Scientist: What does this binder cover? The target is chorismate mutase from Sandaracinus amylolyticus, or perhaps one domain of it.

Colleague: A mostly greasy patch on the target's helices, with acidic side chains at one edge and two loops alongside. The binder, a 72-residue minibinder, lays two helices across it. Everything here, structures and effects on binding alike, is computed; no laboratory measurement stands behind any of it.

Scientist: These are the sequences. The starting design is the first working design.
Target: MSTDSLAELRRRIDEADLALLEALAARRRAVLAIADVKRRHGIAVIQPDRFLALVNDRIATGLSLGLSPAFVQTLFERIHEQAIADQLGVVCSEERASK
Starting design: SDEELEEIKFRSLLYLIRFMKEQLEETREQAEETSSPRRKRFLEREIRFIEEDLEELEERAEEMRKEMEARQ

Folding the sequences together gives this model.
Amino acid sequence: MSTDSLAELRRRIDEADLALLEALAARRRAVLAIADVKRRHGIAVIQPDRFLALVNDRIATGLSLGLSPAFVQTLFERIHEQAIADQLGVVCSEERASK
Amino acid sequence: SDEELEEIKFRSLLYLIRFMKEQLEETREQAEETSSPRRKRFLEREIRFIEEDLEELEERAEEMRKEMEARQ
């Protein structure tokens, strides 16, 4: 433990990255479920005030975890881009066509 | 710190405006390319949402810019 720290630290990074990807995958499933609700109720895919409030909240949470505000801002901007692309793809591909 | 957070909020708003302008162009292209009437109507509705929101967001950004400049 005390001397093979590089290999051990790399394993810790790999484990954290897997957890991050799993969380992103879970997030994406929720986004797709939300897209279905938006399609059924005619709700806009892009919701500016919702996004701005979300980023502000995530910056505050990230600060309590030791993460820089600028990093969290950039991270959630990219996550939002992917979420919008996912929503536009699913809503369009699942419009009222019979199975 | 408060000033830094305000600047981050302003940059997020500017980023969002730029992203939505790019998305508007991409969505217009998709609406022209699709052969599905339902998909076309859906995309045209989203285009209208984006256009309306952009007008308000740009006004908001200009107001924030003036307030921040007044504080220096």

Scientist: Assume K9L+L43M+D53L were introduced. K9, on helix 1, lies against target N56; on helix 2, D53 touches target P48 and L43 has no steady partner. Is binding to the target predicted to drop?

Colleague: Yes, it's predicted to drop, and by a lot, so the working design stays. The model finds no reliable placement for this variant. L9 probably suits polar N56 poorly, though three changes came together.

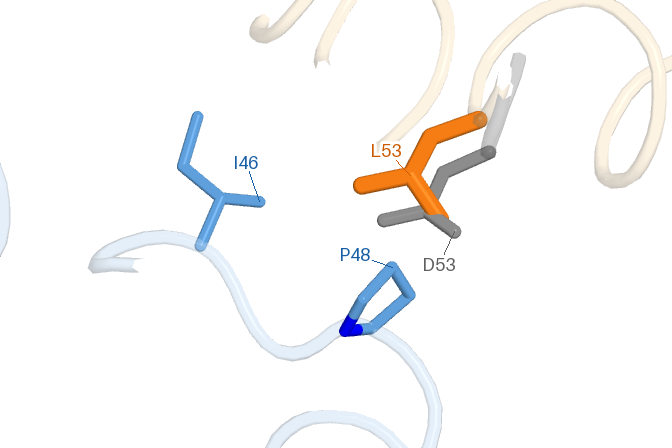
The D53L change near target residues I46 and P48, with the old side chain gray, the new one orange and the target blue. Throughout, dashed lines are the polar contacts of just the one model drawn; only those that persist from model to model count as bonds in the text.

Scientist: Does K9E+L16W+E46I give this binder better affinity than the working design has? K9 sits by target N56, and L16, also on helix 1, nestles against P48, F51 and L52. E46, on helix 2, hydrogen-bonds to the backbone of V45 and I46.

Colleague: No, much poorer predicted affinity; the variant is dropped. Again no dependable pose emerges. One plausible cause is I46, which cannot make the side-chain hydrogen bonds E46 made, but bulky W16 may matter too.

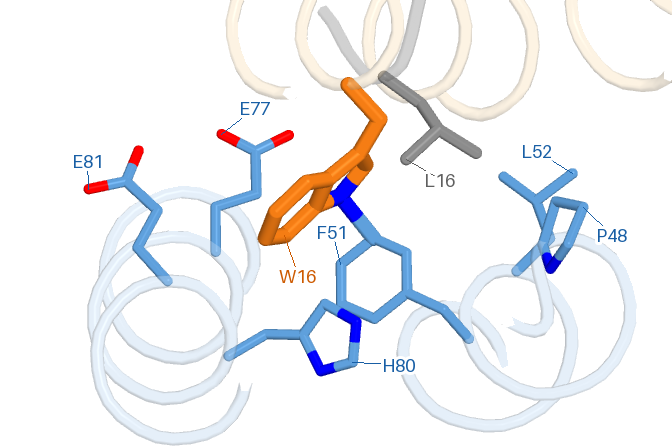
The L16W change, with target residues P48, F51, L52, E77, H80 and E81.

Scientist: Assuming the Y15F+F42H+E46A variant were built, would it beat the working design? Y15, on helix 1, touches target F51, E77 and E81 and hydrogen-bonds to both acids. F42, on helix 2, covers V45, L88 and V91, and E46 holds the loop backbone.

Colleague: Probably not; it is predicted to fall far short, and the working design stands. Its pose is unresolved. F15 lacks the hydroxyl Y15 used for hydrogen bonding, a likely cost, though not one that can be separated from the others.

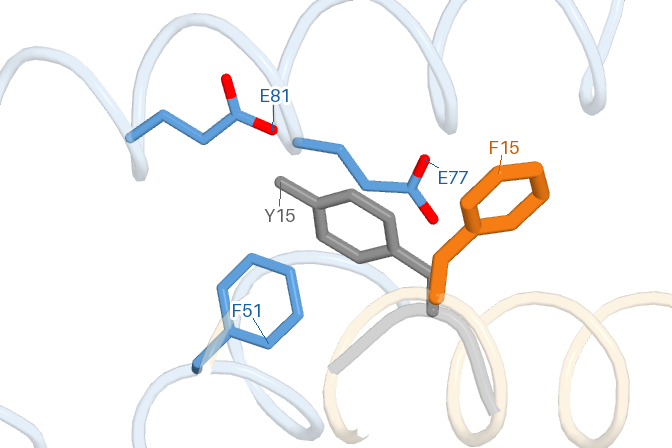
The Y15F change laid onto the earlier design's pose, with target residues F51, E77 and E81.

Scientist: Can you tell me, is the R38D+F49R+D53Y variant better, worse, or the same? All three sit on helix 2: R38 grazes target E95, F49 covers A44, and D53 touches P48.

Colleague: Worse, by a wide predicted margin, so nothing carries forward. The binder has no trustworthy position. D38 would bring negative charge towards acidic E95, which may well hurt.

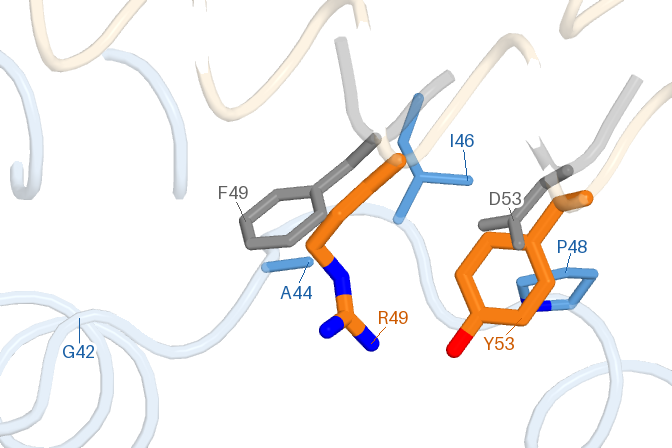
The F49R and D53Y changes, with target residues G42, A44, I46 and P48.

Scientist: If the working design acquires M20R+S36A+F42W, which direction would binding move? M20, on helix 1, touches target I46 and P48; S36, in the loop between the helices, hydrogen-bonds to E95; F42 covers V45, L88 and V91.

Colleague: Downward, most likely, and steeply; the working design is unchanged. No clear pose comes out. R20 probably sets a charge among nonpolar neighbors, but A36 also loses a hydrogen-bonding group.

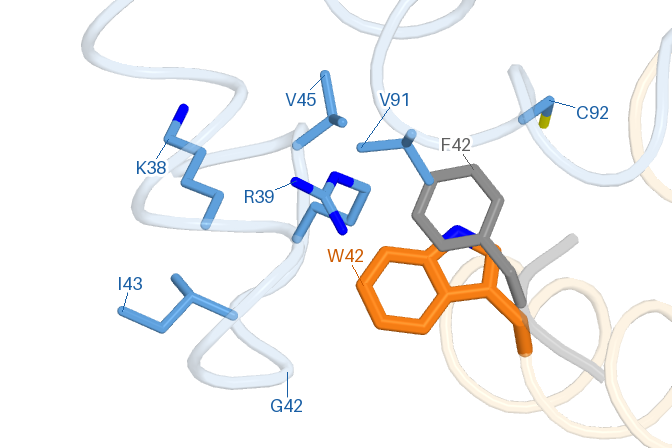
The F42W change, with target residues K38, R39, G42, I43, V45, V91 and C92.

Scientist: Assume S12I+Y15R+F42V were introduced. S12, on helix 1, hydrogen-bonds to target Q73. Y15 contacts F51, E77 and E81, and F42 covers V45, L88 and V91. Is binding predicted to drop?

Colleague: No, it's predicted to rise plainly, and this variant becomes the working design. I12 now rests on V55 and Q73, R15 forms a salt bridge with E77, and V42 meets V91 and C92. R38 gains hydrogen bonds to the backbone of C92 and S93, while I8's backbone loses its bond to Q73. The opposite charges of R15 and E77 likely help, but the credit is shared.

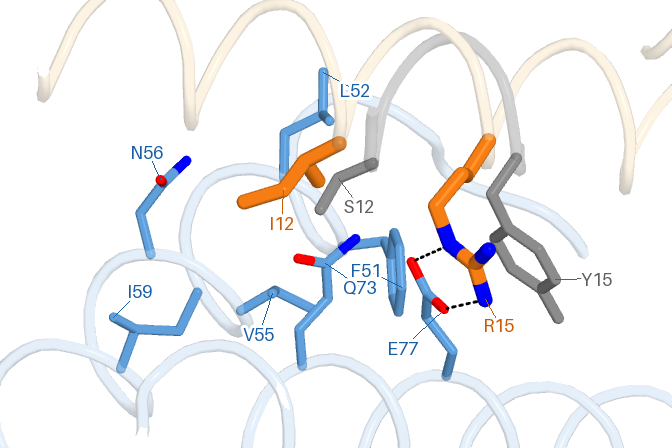
The S12I and Y15R changes, with target residues F51, L52, V55, N56, I59, Q73 and E77.

Scientist: Does R38E+F49D+L57M give better affinity than the new working design has? R38 hydrogen-bonds to the backbone of target V91, C92 and S93 and lies by E94. F49 covers A44, and L57, further along helix 2, touches P48.

Colleague: No, far poorer predicted affinity; the variant goes no further. Its pose is uncertain. E38 would face E94 with like charge, a probable penalty, while D49 swaps an aromatic ring for another charge.

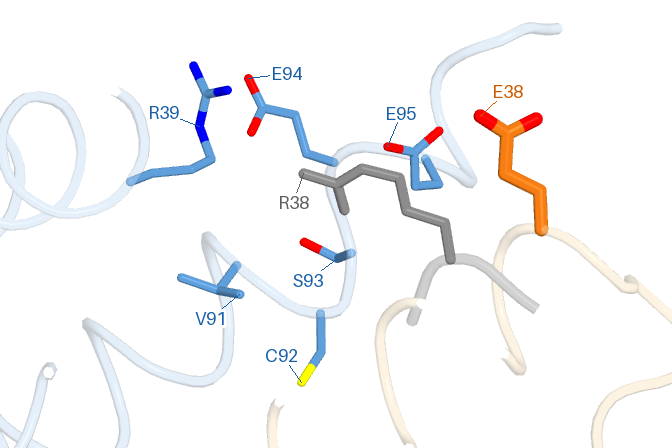
The R38E change, with target residues R39, V91, C92, S93, E94 and E95.

Scientist: Assuming the R15L+F19L+R45E variant were built, would it beat the working design? R15 pairs with target E77; F19, one turn along helix 1, touches H80, E81 and I84; R45, on helix 2, lies against G42.

Colleague: Probably not; it is predicted to fall far short, leaving the working design in place. No settled pose appears. Uncharged L15 cannot replace the salt bridge to E77, which may be part of the trouble.

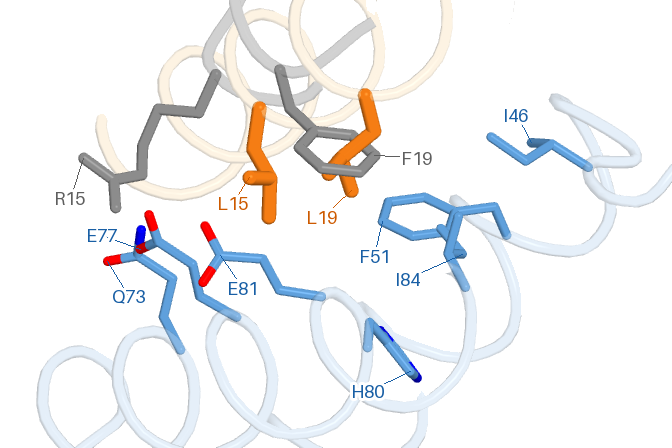
The F19L and R15L changes, with target residues I46, F51, Q73, E77, H80, E81 and I84.

Scientist: Is the I12S+E46Q+F49Q variant better, worse, or the same? I12 rests on target V55 and Q73, E46 bonds to the backbone of V45 and I46, and F49 covers A44.

Colleague: Much worse, by prediction, so it is set aside. The whole pose shifts. S12 hydrogen-bonds to Q73 and E77, R15 reaches E81, and L5 and I8 gain contacts. But Q46 moves to C92, Q49 only grazes the target, and L16 loses P48 and L52. Polar Q49 is probably a poor stand-in for a greasy ring, though the changes aren't separated.

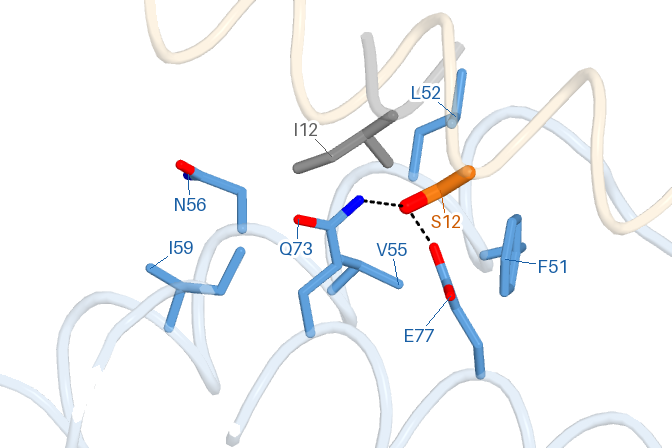
The I12S change, with target residues F51, L52, V55, N56, I59, Q73 and E77.

Scientist: If the working design acquires R15Q+R38K+D53E, which direction would binding move? R15 bridges to target E77, R38 bonds to the backbone of V91, C92 and S93, and D53 touches P48.

Colleague: Downward, most likely, and far; the working design holds. The model can't place this variant reliably. Q15 is neutral, so it likely gives up the charge attraction to E77.

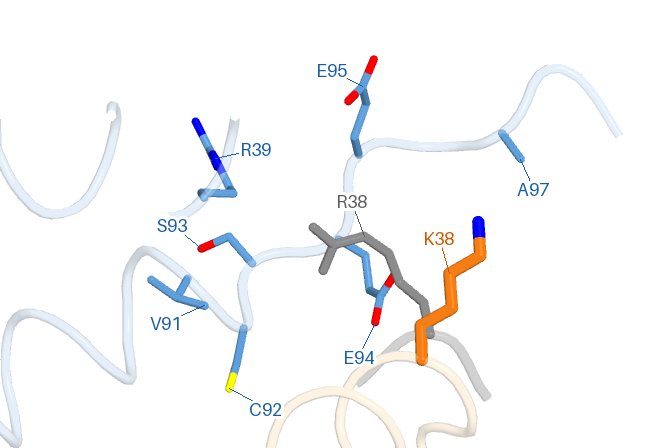
The R38K change, with target residues R39, V91, C92, S93, E94, E95 and A97.

Scientist: Assume I8Y+M20I were introduced. I8, on helix 1, just brushes target I59, and M20 touches I46 and P48. Is binding predicted to drop?

Colleague: Yes, predicted to drop sharply, so neither change is kept. Y8 still only brushes I59. I20 keeps P48 but loses I46, as does Q23, and I12 leaves V55. R15 gains Q73 and T74, and F19 gains F51, without rescuing the prediction. The shorter reach of I20 may explain part of it.

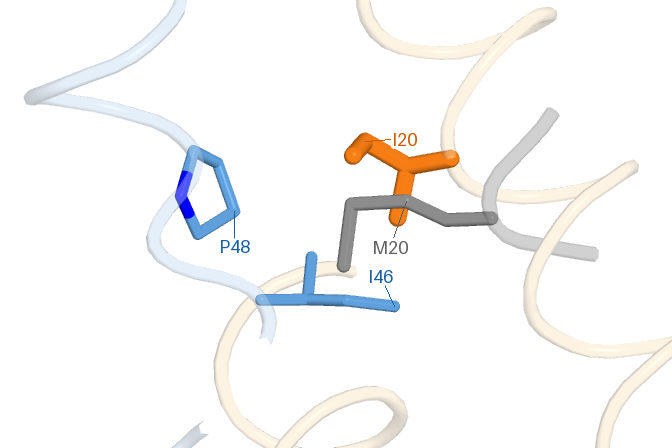
The M20I change, with target residues I46 and P48.

Scientist: Does F19N+E46Q give better affinity than the working design has? F19 touches target H80, E81 and I84, and E46 hydrogen-bonds to the backbone of V45 and I46.

Colleague: Yes, plainly better predicted affinity, and both changes carry forward. N19 hardly contacts E77, and I12 loses Q73. Q46 hydrogen-bonds to the backbone of I43 and V45 and also covers L88. Being neutral, Q46 may suit those greasy neighbors better than E46, but the pair isn't separated, and the contacts don't explain why losing F19's helps.

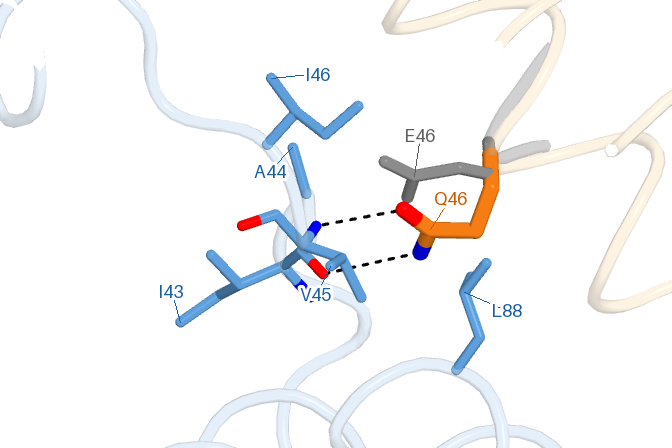
The E46Q change, with target residues I43, A44, V45, I46 and L88.

Scientist: Assuming the R45S+F49L variant were built, would it beat the working design? R45 now barely meets target G42, and F49 covers A44.

Colleague: Probably not; it is predicted to fall plainly short, so the working design remains. S45 has no steady contact, L49 still covers A44, and Q46 loses L88. L49 offers less greasy surface than F49, a possible reason.

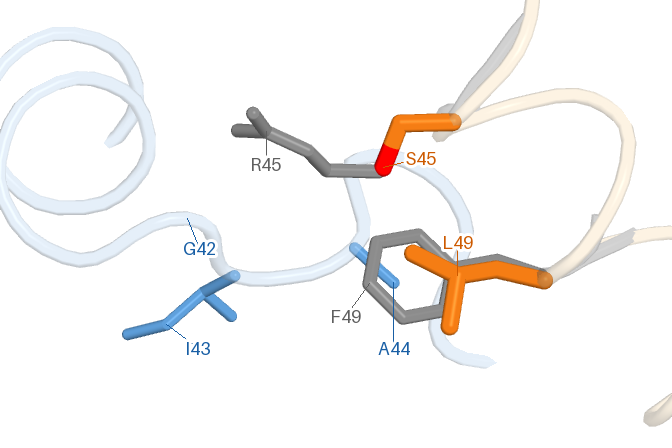
The F49L and R45S changes, with target residues G42, I43 and A44.

Scientist: Is the R38E+L43W+I50T variant better, worse, or the same? R38 bonds to the backbone of target C92 and S93 and lies by E94; L43 touches C92; I50, on helix 2, covers I46.

Colleague: Worse, plainly, by prediction; the working design stays. W43 adds L88 to C92, and Q46 gains V91 and C92. However, E38 has no steady contact, T50 only skims I46, and I12 loses V55. Negative E38 near E94 is a likely problem.

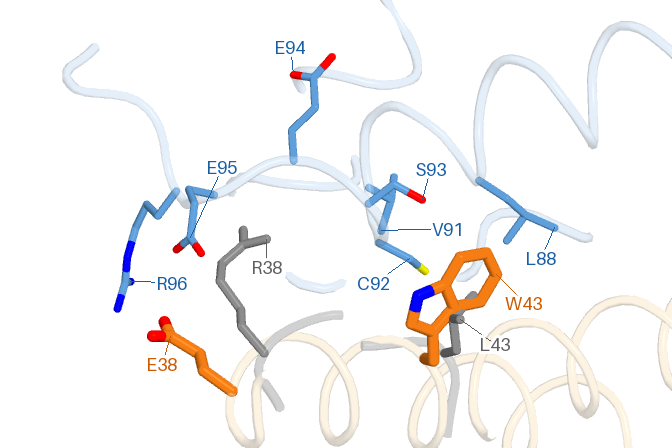
The R38E and L43W changes, with target residues L88, V91, C92, S93, E94, E95 and R96.

Scientist: If the working design acquires L16F+Q46K, which direction would binding move? L16 nestles among target P48, F51 and L52; Q46 holds the backbone of I43 and V45 and covers L88.

Colleague: Downward, most likely, and by a large amount, so the variant is discarded. Its pose is unresolved. K46 would bring a charge beside V45 and L88, perhaps at a cost, and larger F16 may not fit.

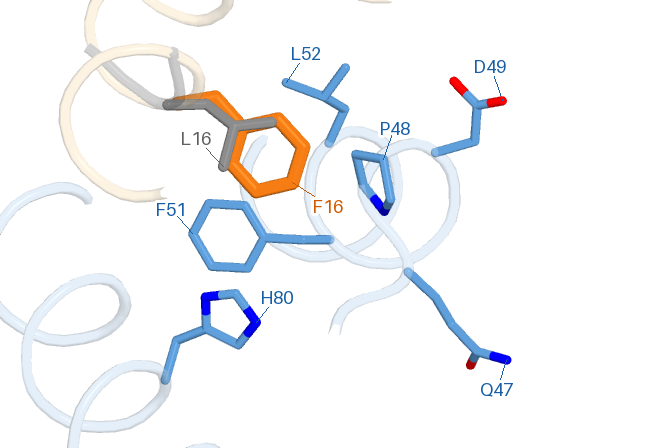
The L16F change laid onto the earlier design's pose, with target residues Q47, P48, D49, F51, L52 and H80.

Scientist: Assume L16I+M20D+F49W were introduced. L16 touches target P48, F51 and L52, M20 touches I46 and P48, and F49 covers A44. Is binding predicted to drop?

Colleague: Yes, predicted to drop heavily; the working design is untouched. No reliable pose results. D20 probably puts a charge where the surroundings are nonpolar, though I16 and W49 could contribute.

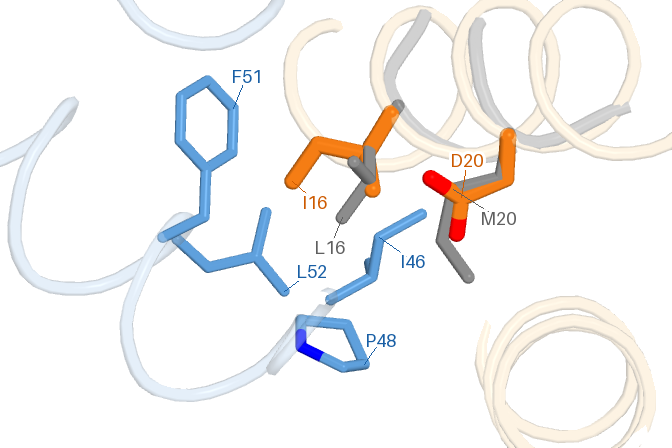
The L16I and M20D changes laid onto the earlier design's pose, with target residues I46, P48, F51 and L52.

Scientist: Does L16E+Q46E+D53N give better affinity than the working design has? L16 fills the P48, F51 and L52 site, Q46 bonds to the backbone of I43 and V45, and D53 touches P48.

Colleague: No, far poorer predicted affinity, so none is adopted. E16 loses P48. E46 bonds to the backbone of V45 and I46 and still covers V45 and L88, and N53 keeps P48. R15 gains T74, and N19 gains E77. A charged E16 against F51 and L52 is the likeliest flaw.

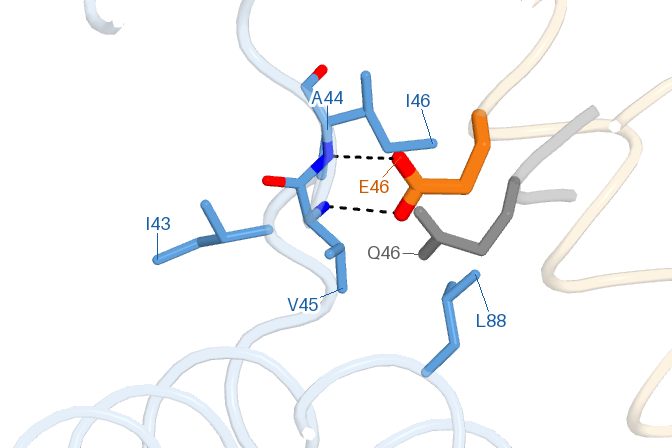
The Q46E change, with target residues I43, A44, V45, I46 and L88.

Scientist: So which design stands at the end?

Colleague: The one carrying S12I+Y15R+F19N+F42V+E46Q, predicted to bind far better than the start.
Final design: SDEELEEIKFRILLRLIRNMKEQLEETREQAEETSSPRRKRVLERQIRFIEEDLEELEERAEEMRKEMEARQ

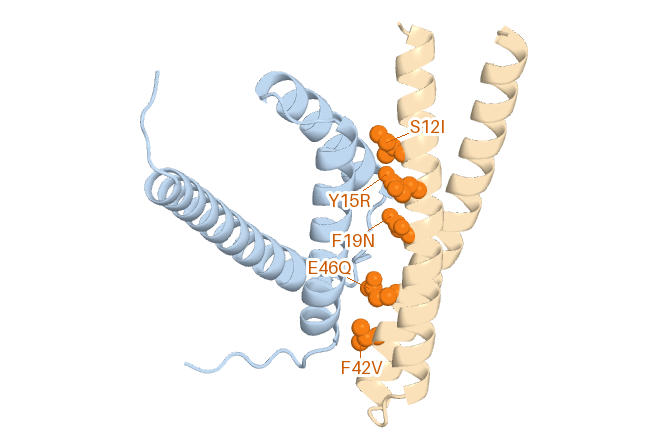
The whole final complex, target pale blue and binder pale orange, with the side chains that differ from the start as orange spheres.

Scientist: What does this target want from a binder?

Colleague: The predictions favor greasy side chains at the core: L16 against P48, F51 and L52, M20 against I46 and P48, F49 on A44, and I50 on I46. Every replacement tried at these positions lost, even nonpolar ones, though always in company. At 42, V is favored over F, H and W, with its partners' share unknown.

At the acidic edge, R15 suits E77; Y, F, L and Q all belong to weaker designs. R38 should stay: D, E and even K came with losses, and acids there risk facing E94 and E95. At 46, neutral Q looks best for holding the loop backbone, yet it also appeared in a losing combination, so it is no guarantee. N19 is favored only alongside Q46.

Avoid charges in the greasy core, and be wary of altering D53, whose four replacements all came with losses. R60, paired with D49, was never varied, so its value remains an inference.